Swapping side chains on a minibinder for a Synechocystis AIG2-like protein

The surface our binder covers is built mostly from loops, with a short stretch of strand and parts of helices, and it mixes aromatic, polar and charged side chains. It belongs to a gamma-glutamylcyclotransferase AIG2-like domain-containing protein from Synechocystis.

The target sequence, possibly one domain of that protein: MTVKVFVYGTLMPGECNHQAYCPSQIEPPARGYVLGQIYHLQHFGYPAMAIGQDRVWGYCLTFPPNFFLDQLDSLEDYQAERDPEENVYERCWATVFDPQGGEMAGAWLYRMDPRKIERYGGIYLPTGCWSGCQEFPH

The starting design, a helical minibinder of 69 residues: HRLADAVLRFLVELGKEPAFTRSQERRAVSATLDYGDDPGASLDDFIEAMRGILSPAQFARFMEVVRAN

Modelled complex:
Amino acid sequence: MTVKVFVYGTLMPGECNHQAYCPSQIEPPARGYVLGQIYHLQHFGYPAMAIGQDRVWGYCLTFPPNFFLDQLDSLEDYQAERDPEENVYERCWATVFDPQGGEMAGAWLYRMDPRKIERYGGIYLPTGCWSGCQEFPH
Amino acid sequence: HRLADAVLRFLVELGKEPAFTRSQERRAVSATLDYGDDPGASLDDFIEAMRGILSPAQFARFMEVVRAN
């Protein structure tokens, strides 16, 4: 089975971490969304998504069956066996929708507890879209 | 908290550099928020925490921020 990862921040095509962490893709990135709420973290300068019902836009990336999430987990400083309070992000599974609202795939993604988002200076993004080129006030 | 705010701004700028890892950034931001949120926190303890997180070059730049504030 291929490994699918939904990315909505620095791992997106054209963003700073894409080339370094996503070179082994076997299909072009597919534009889509997941349900949630996305924020810009003022104290980090990158985004986080919480549980919610907004359309959070990004890309579904497809990797070979032998792809291990360890490299992405390391980037996100996620460890499954560690006390969750010590993780910044948690790795989760979600349905990815195509731009027309049809179910496209299931994929892994990294979500953040709303309390951590608040602590890290989260600015809610009502558009559901994050970009590294975007200016964020305050 | 003036110093904590200045350090948080510094860390965002440092995060634009490839040599500053996301793990370093998370730990440095957390240490800075802990320092800023605790009126009784020791500046020396904060500095030593940051020494353990940052490379020597990064730490020298951090200390410039500390001295300026």
């Amino acid at each position: 089975m291929t490994v699918k990862v939904f990315v909505y921040g620095t791992l997106m095509p054209g963003e700073c971490n894409h080339q370094a962490y996503c070179p082994s893709q076997i299909e072009p990135p597919a534009r889509g969304y997941v349900l949630g709420q996305i924020y810009h973290l003022q104290h980090f300068g990158y985004p986080a998504m919480a549980i919610g019902q907004d359309r959070v836009w990004g890309y579904c990336l497809t990797f070979p069956p032998n792809f291990f999430l360890d490299q992405l987990d390391s980037l996100e400083d996620y460890q499954a066996e560690r006390d969750p309070e010590e993780n910044v992000y948690e790795r989760c599974w979600a349905t990815v929708f195509d731009p027309q609202g049809g179910e496209m795939a299931g994929a892994w993604l990294y979500r953040m507890d709303p309390r951590k988002i608040e602590r890290y200076g989260g600015i809610y993004l009502p558009t559901g879209c994050w970009s590294g080129c975007q200016e964020f006030p305050h | 908290h003036r110093l904590a705010d200045a350090v948080l701004r510094f860390l965002v700028e440092l995060g634009k550099e490839p040599a500053f890892t996301r793990s370093q950034e998370r730990r440095a931001v957390s240490a800075t928020l802990d320092y800023g949120d605790d009126p009784g926190a020791s500046l020396d303890d904060f500095i030593e925490a940051m020494r353990g997180i940052l490379s020597p070059a990064q730490f020298a730049r951090f200390m410039e921020v500390v001295r300026a504030n």

Every structure and outcome here comes from computer prediction, and none has been checked by experiment. Each trial alters the working design, the best so far, and is compared with it.

What does R22→Y do in the binder's second helix? Predicted affinity is lower, so R22 stays. A flexible cation gives way to a neutral ring, but neither design can be placed reliably on the target, so contacts cannot say why this hurts.

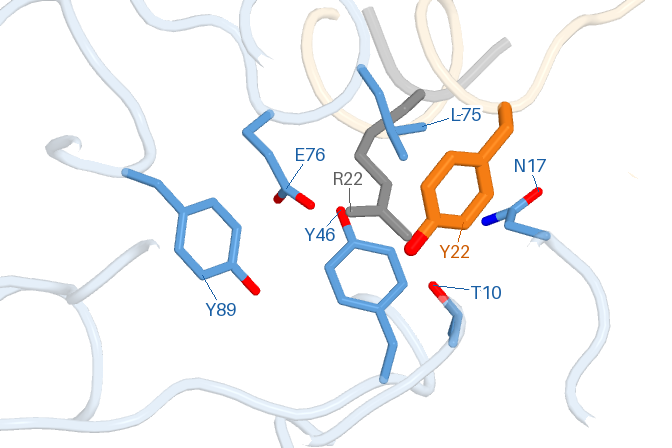
R22→Y near target Y46, L75 and E76, with the old side chain gray, the new one orange and target residues blue. Throughout, dashed lines are the polar contacts of just the one model drawn; the discussion ignores those that don't recur across predictions.

How about V12→A, in the first helix? This is a poorer predicted binder, and V12 remains. Alanine offers less hydrophobic surface, though the binder's placement is again too uncertain to support an explanation.

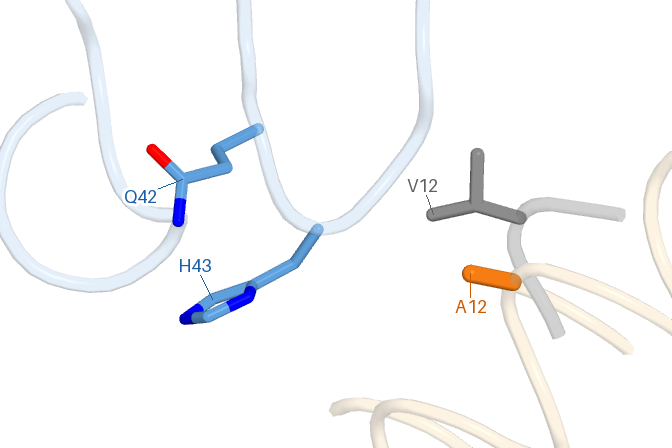
V12→A beside target Q42 and H43.

What happens with S30→D, in the second helix? The modelled interface improves greatly, and the swap enters the working design. The binder, previously without a dependable position, now has one. D30 forms a salt bridge and a backbone hydrogen bond with target R119, and both hydrogen-bonds to and rests against target Y120. The carboxylate probably anchors the helix as neutral serine could not.

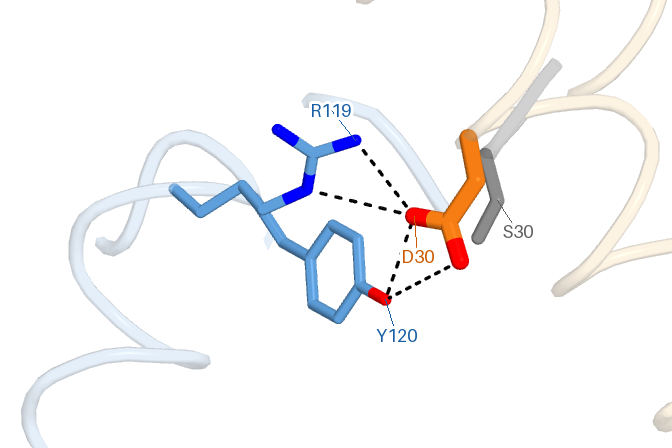
S30→D with target R119 and Y120.

Does D37→N, farther along that helix, matter? Predicted affinity is essentially unchanged, so D37 stays. Neither the acid nor the amide keeps a lasting contact with the target.

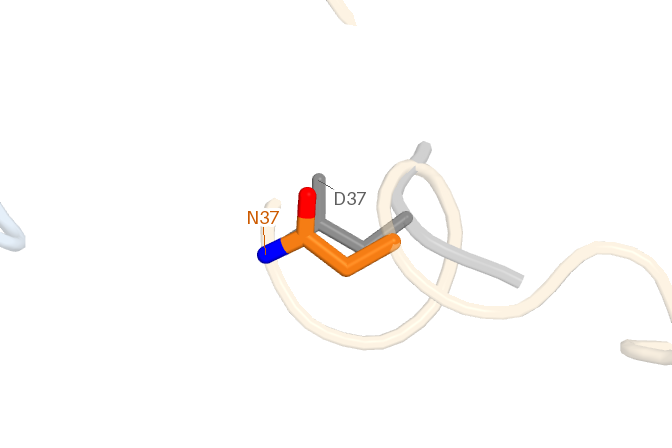
D37→N, with no target residue near enough to draw.

What if L8→K in the first helix comes with D30→E? The pair is predicted to bind far worse and is dropped. K8 lies against target H43 as leucine did. E30 keeps the salt bridge to target R119 and the contacts with Y120, but loses the backbone hydrogen bond. Binder V12, E25 and V29 also lose contacts with target F44, Y46 and Y120, respectively. The longer acid may displace the helix, though the lysine could share the blame.

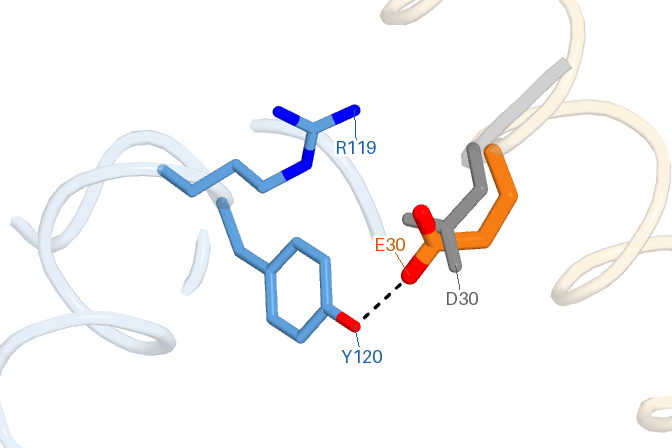
D30→E with target R119 and Y120.

How do S23→N and D34→W fare, both in the second helix? Predicted affinity is much lower, and neither is kept. Binder position 23 only grazes target D77 either way. D34, however, had a salt bridge to target R119, and tryptophan finds no stable partner. That lost charge pair is the likelier cause, although the swaps are not separated.

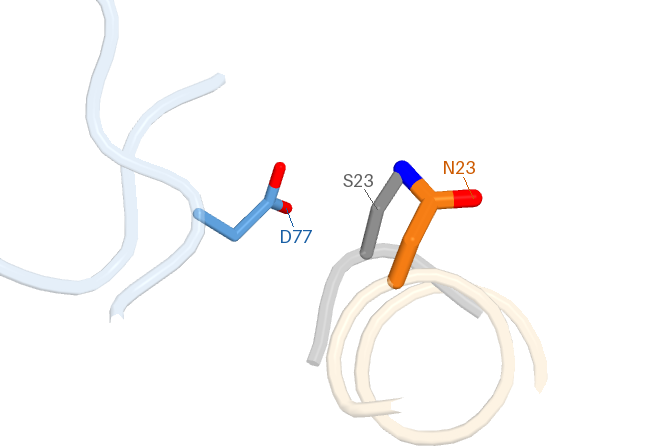
S23→N beside target D77.

And L8→H together with E25→Q, in the second helix? This is a better predicted binder, and both join the working design. H8 preserves leucine's packing against target H43 and adds a hydrogen bond to it. E25 lay against target F44 and Y46 and hydrogen-bonded to Y46, whereas Q25 stays on F44 and bonds to its backbone. Binder R22 gains a hydrogen bond to target T10, and binder V29 reaches target H43. Better-matched polar groups may explain the gain, but neither swap can claim it alone.

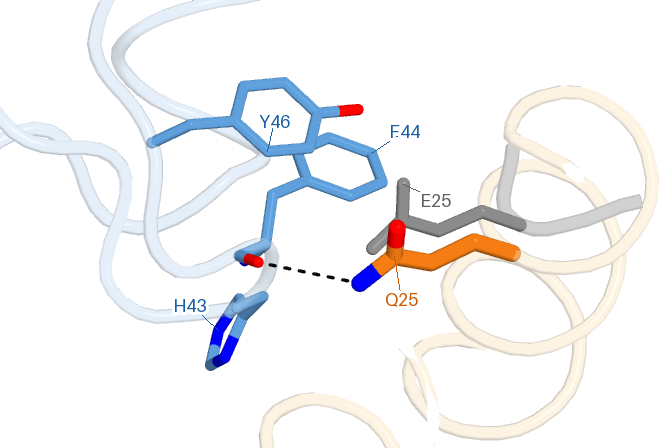
E25→Q among target H43, F44 and Y46.

What follows from S23→F with L33→S, along the second helix? The modelled interface deteriorates sharply, so both are discarded. F23 loses serine's light touch on target D77. L33 nestled against target H43, R119 and Y120, while the small, polar serine merely brushes H43. Lost packing plausibly outweighs a new hydrogen bond from binder R26 to the backbone of target E86.

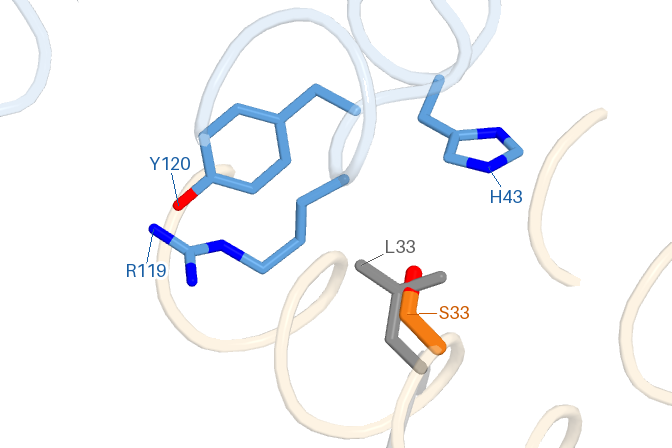
L33→S with target H43, R119 and Y120.

What about A57→E and R61→I, in the fourth helix? The variant is predicted to bind about as well, and the working design stands. Neither position engages the target steadily before or after, which probably explains why the shift in charge matters so little.

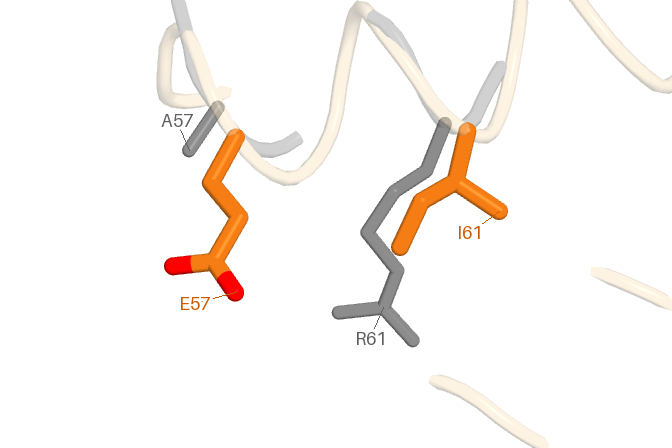
A57→E and R61→I, with no target residue within drawing range.

How does the second helix take Q25→F with L33→P? The result is a far poorer predicted binder, and it is set aside. Q25 had bonded to the backbone of target F44 and L33 had supplied packing; now the binder has no trustworthy placement at all. Proline lacks the backbone hydrogen that a helix uses and may distort this one, but the bulky phenylalanine could also contribute.

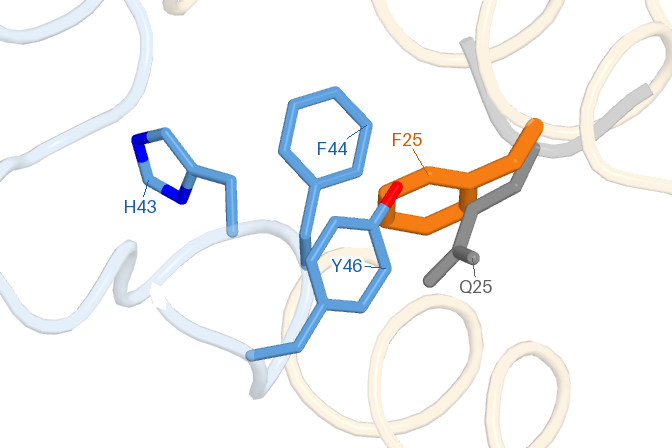
Q25→F laid onto the earlier design's pose, near target H43, F44 and Y46.

What does V29→M do in the middle of that helix? Predicted affinity is far lower, so V29 stays. Valine touches target H43, F44 and Y120. Methionine keeps H43 and F44 but loses Y120, although binder D30 picks up a backbone hydrogen bond to target R119. A compact, branched side chain seems to fit better among these rings.

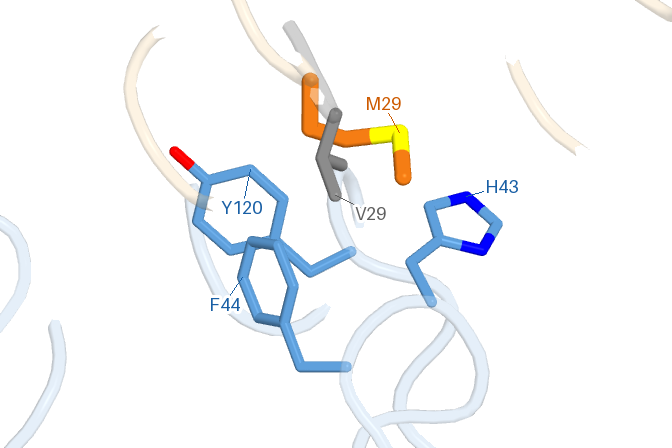
V29→M among target H43, F44 and Y120.

Where does R22→N lead? The design is predicted to bind worse, and arginine is retained. R22 hydrogen-bonds to target T10, lies along Y46 and L75, and forms a salt bridge with E76. Asparagine holds only L75, through packing and a bond to its backbone, apparently lacking the reach and charge for the rest.

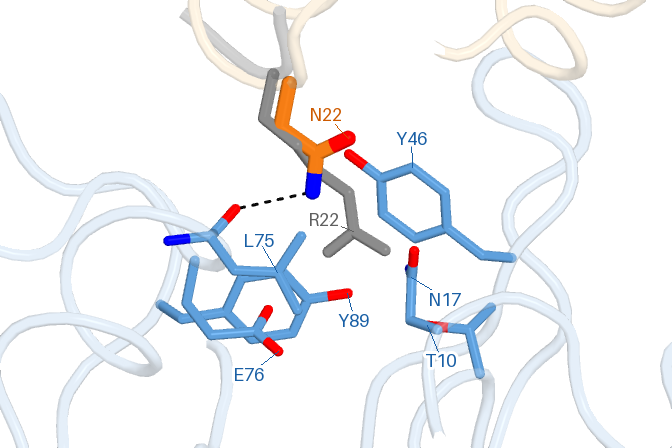
R22→N near target T10, Y46, L75 and E76.

One helical turn on, what comes of R26→Y? Predicted affinity is higher, and Y26 is carried forward. Arginine had a salt bridge to target D77 and touched V88, but sat near the like charge of target R82. Tyrosine spreads across target F44, E76, D77, V88 and Y89 and hydrogen-bonds to the E76 backbone. Binder R22 shifts its hydrogen bond from target T10 to Y46, binder Q25 also bonds to Y46, and binder S23 settles against target D77. Broader packing and relief from repulsion probably more than repay the lost salt bridge.

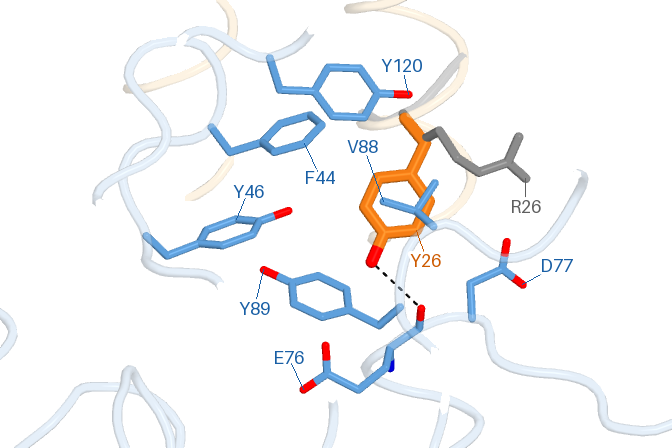
R26→Y among target F44, E76, D77, V88 and Y89.

What if D30→T and D34→L arrive together? The modelled interface deteriorates badly, and both aspartates stay. Each had a salt bridge to target R119. Now T30 only skims target R119 and Y120, and L34 has no lasting contact. Binder Y26 also leaves target E76 and D77 and meets Y120. This suggests the patch needs negative charge, without showing which acid matters more.

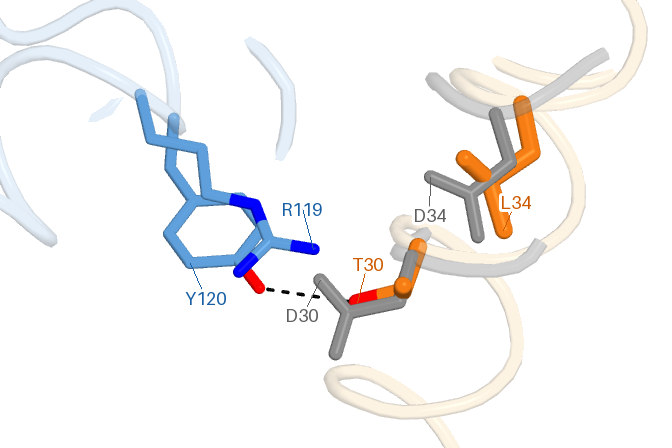
D30→T and D34→L with target R119 and Y120.

How does Y26→H compare? Predicted affinity is about level, so the working design keeps tyrosine. Histidine still touches target F44, D77 and V88, giving up E76 and Y89 while hydrogen-bonding to Y46 and D77. Binder R22 and Q25 lose their bonds to target Y46, and R22 regains target T10. The gains and losses appear to cancel.

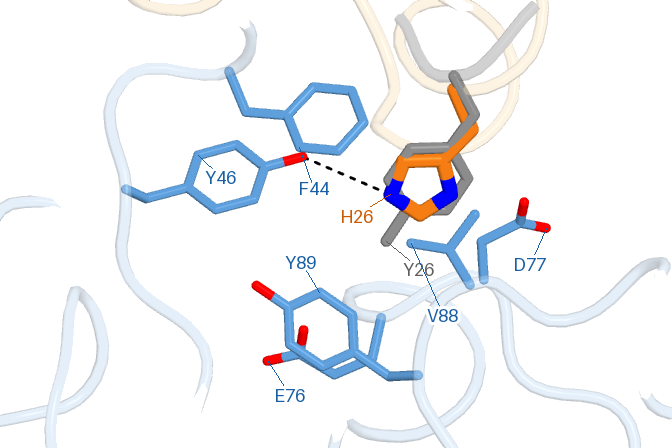
Y26→H among target F44, Y46, D77 and V88.

What is the effect of R22→M? It gives a much poorer predicted binder and is not kept. Methionine still rests on target Y46 and L75, but cannot make arginine's hydrogen bond to Y46 or salt bridge to E76. Binder S23 and Q25 also slip off target D77 and Y46, respectively. Length without charge seems insufficient here.

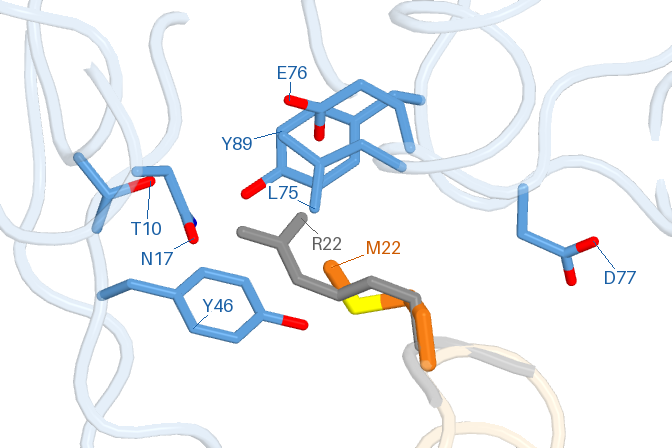
R22→M near target Y46, L75 and E76.

And D30→Y? The variant is predicted to bind far worse, so D30 remains. Tyrosine scarcely reaches target R119, forfeiting aspartate's salt bridge there and its hold on Y120. Binder S23 and Q25 again lose target D77 and Y46. Alongside the serine, glutamate and threonine variants, this points to a site suited to a short acid.

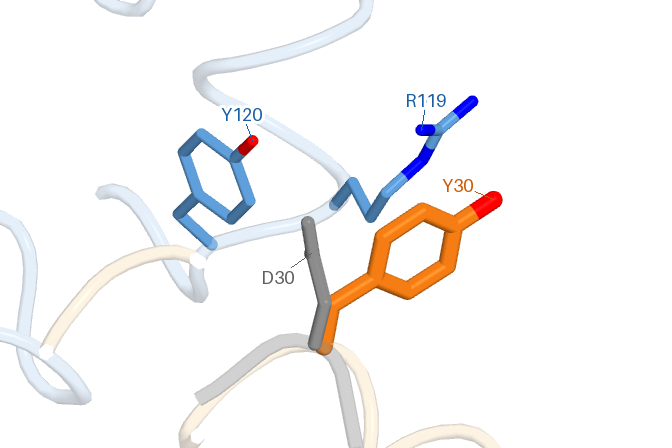
D30→Y with target R119 and Y120.

The best design overall carries L8→H, E25→Q, R26→Y and S30→D. It is predicted to bind far better than the start, with a confidently modelled interface.

Its sequence: HRLADAVHRFLVELGKEPAFTRSQQYRAVDATLDYGDDPGASLDDFIEAMRGILSPAQFARFMEVVRAN

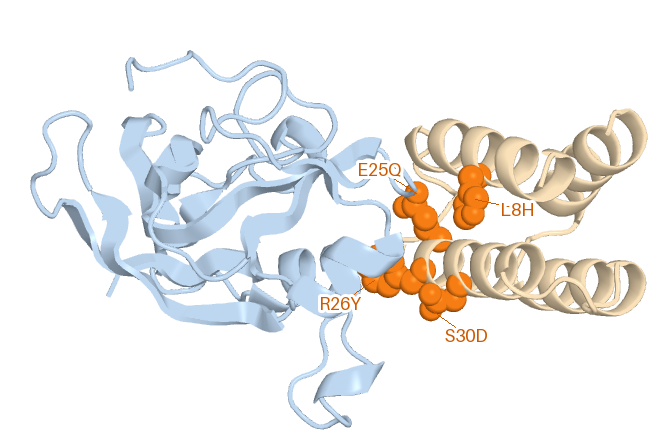
The whole final complex, with the target pale blue, the binder pale orange and side chains that differ from the start as orange spheres.

So what does this target want? The predictions favor an interface carried mainly by the binder's second helix. At one end, they favor arginine at 22 to pair with target E76, and tyrosine or histidine at 26 to lie against target F44, D77 and V88. At the other, they favor aspartate at 30 facing target R119 and Y120, with compact valine at 29 between target F44 and Y120.

Paired swaps give less direct support to aspartate at binder position 34 and leucine at 33 beside target R119, glutamine at 25 against target F44 and Y46, and histidine at 8 on target H43. Binder V12, which meets target H43 and F44, is preferred to alanine.

The predictions argue against removing the charge at binder position 22 or 30, lengthening the side chain at 29 and, more tentatively, using a longer acid at 30, a hydrophobic residue at 34, or serine or proline at 33. The swaps tried away from the interface, at 37, 57 and 61, make little predicted difference.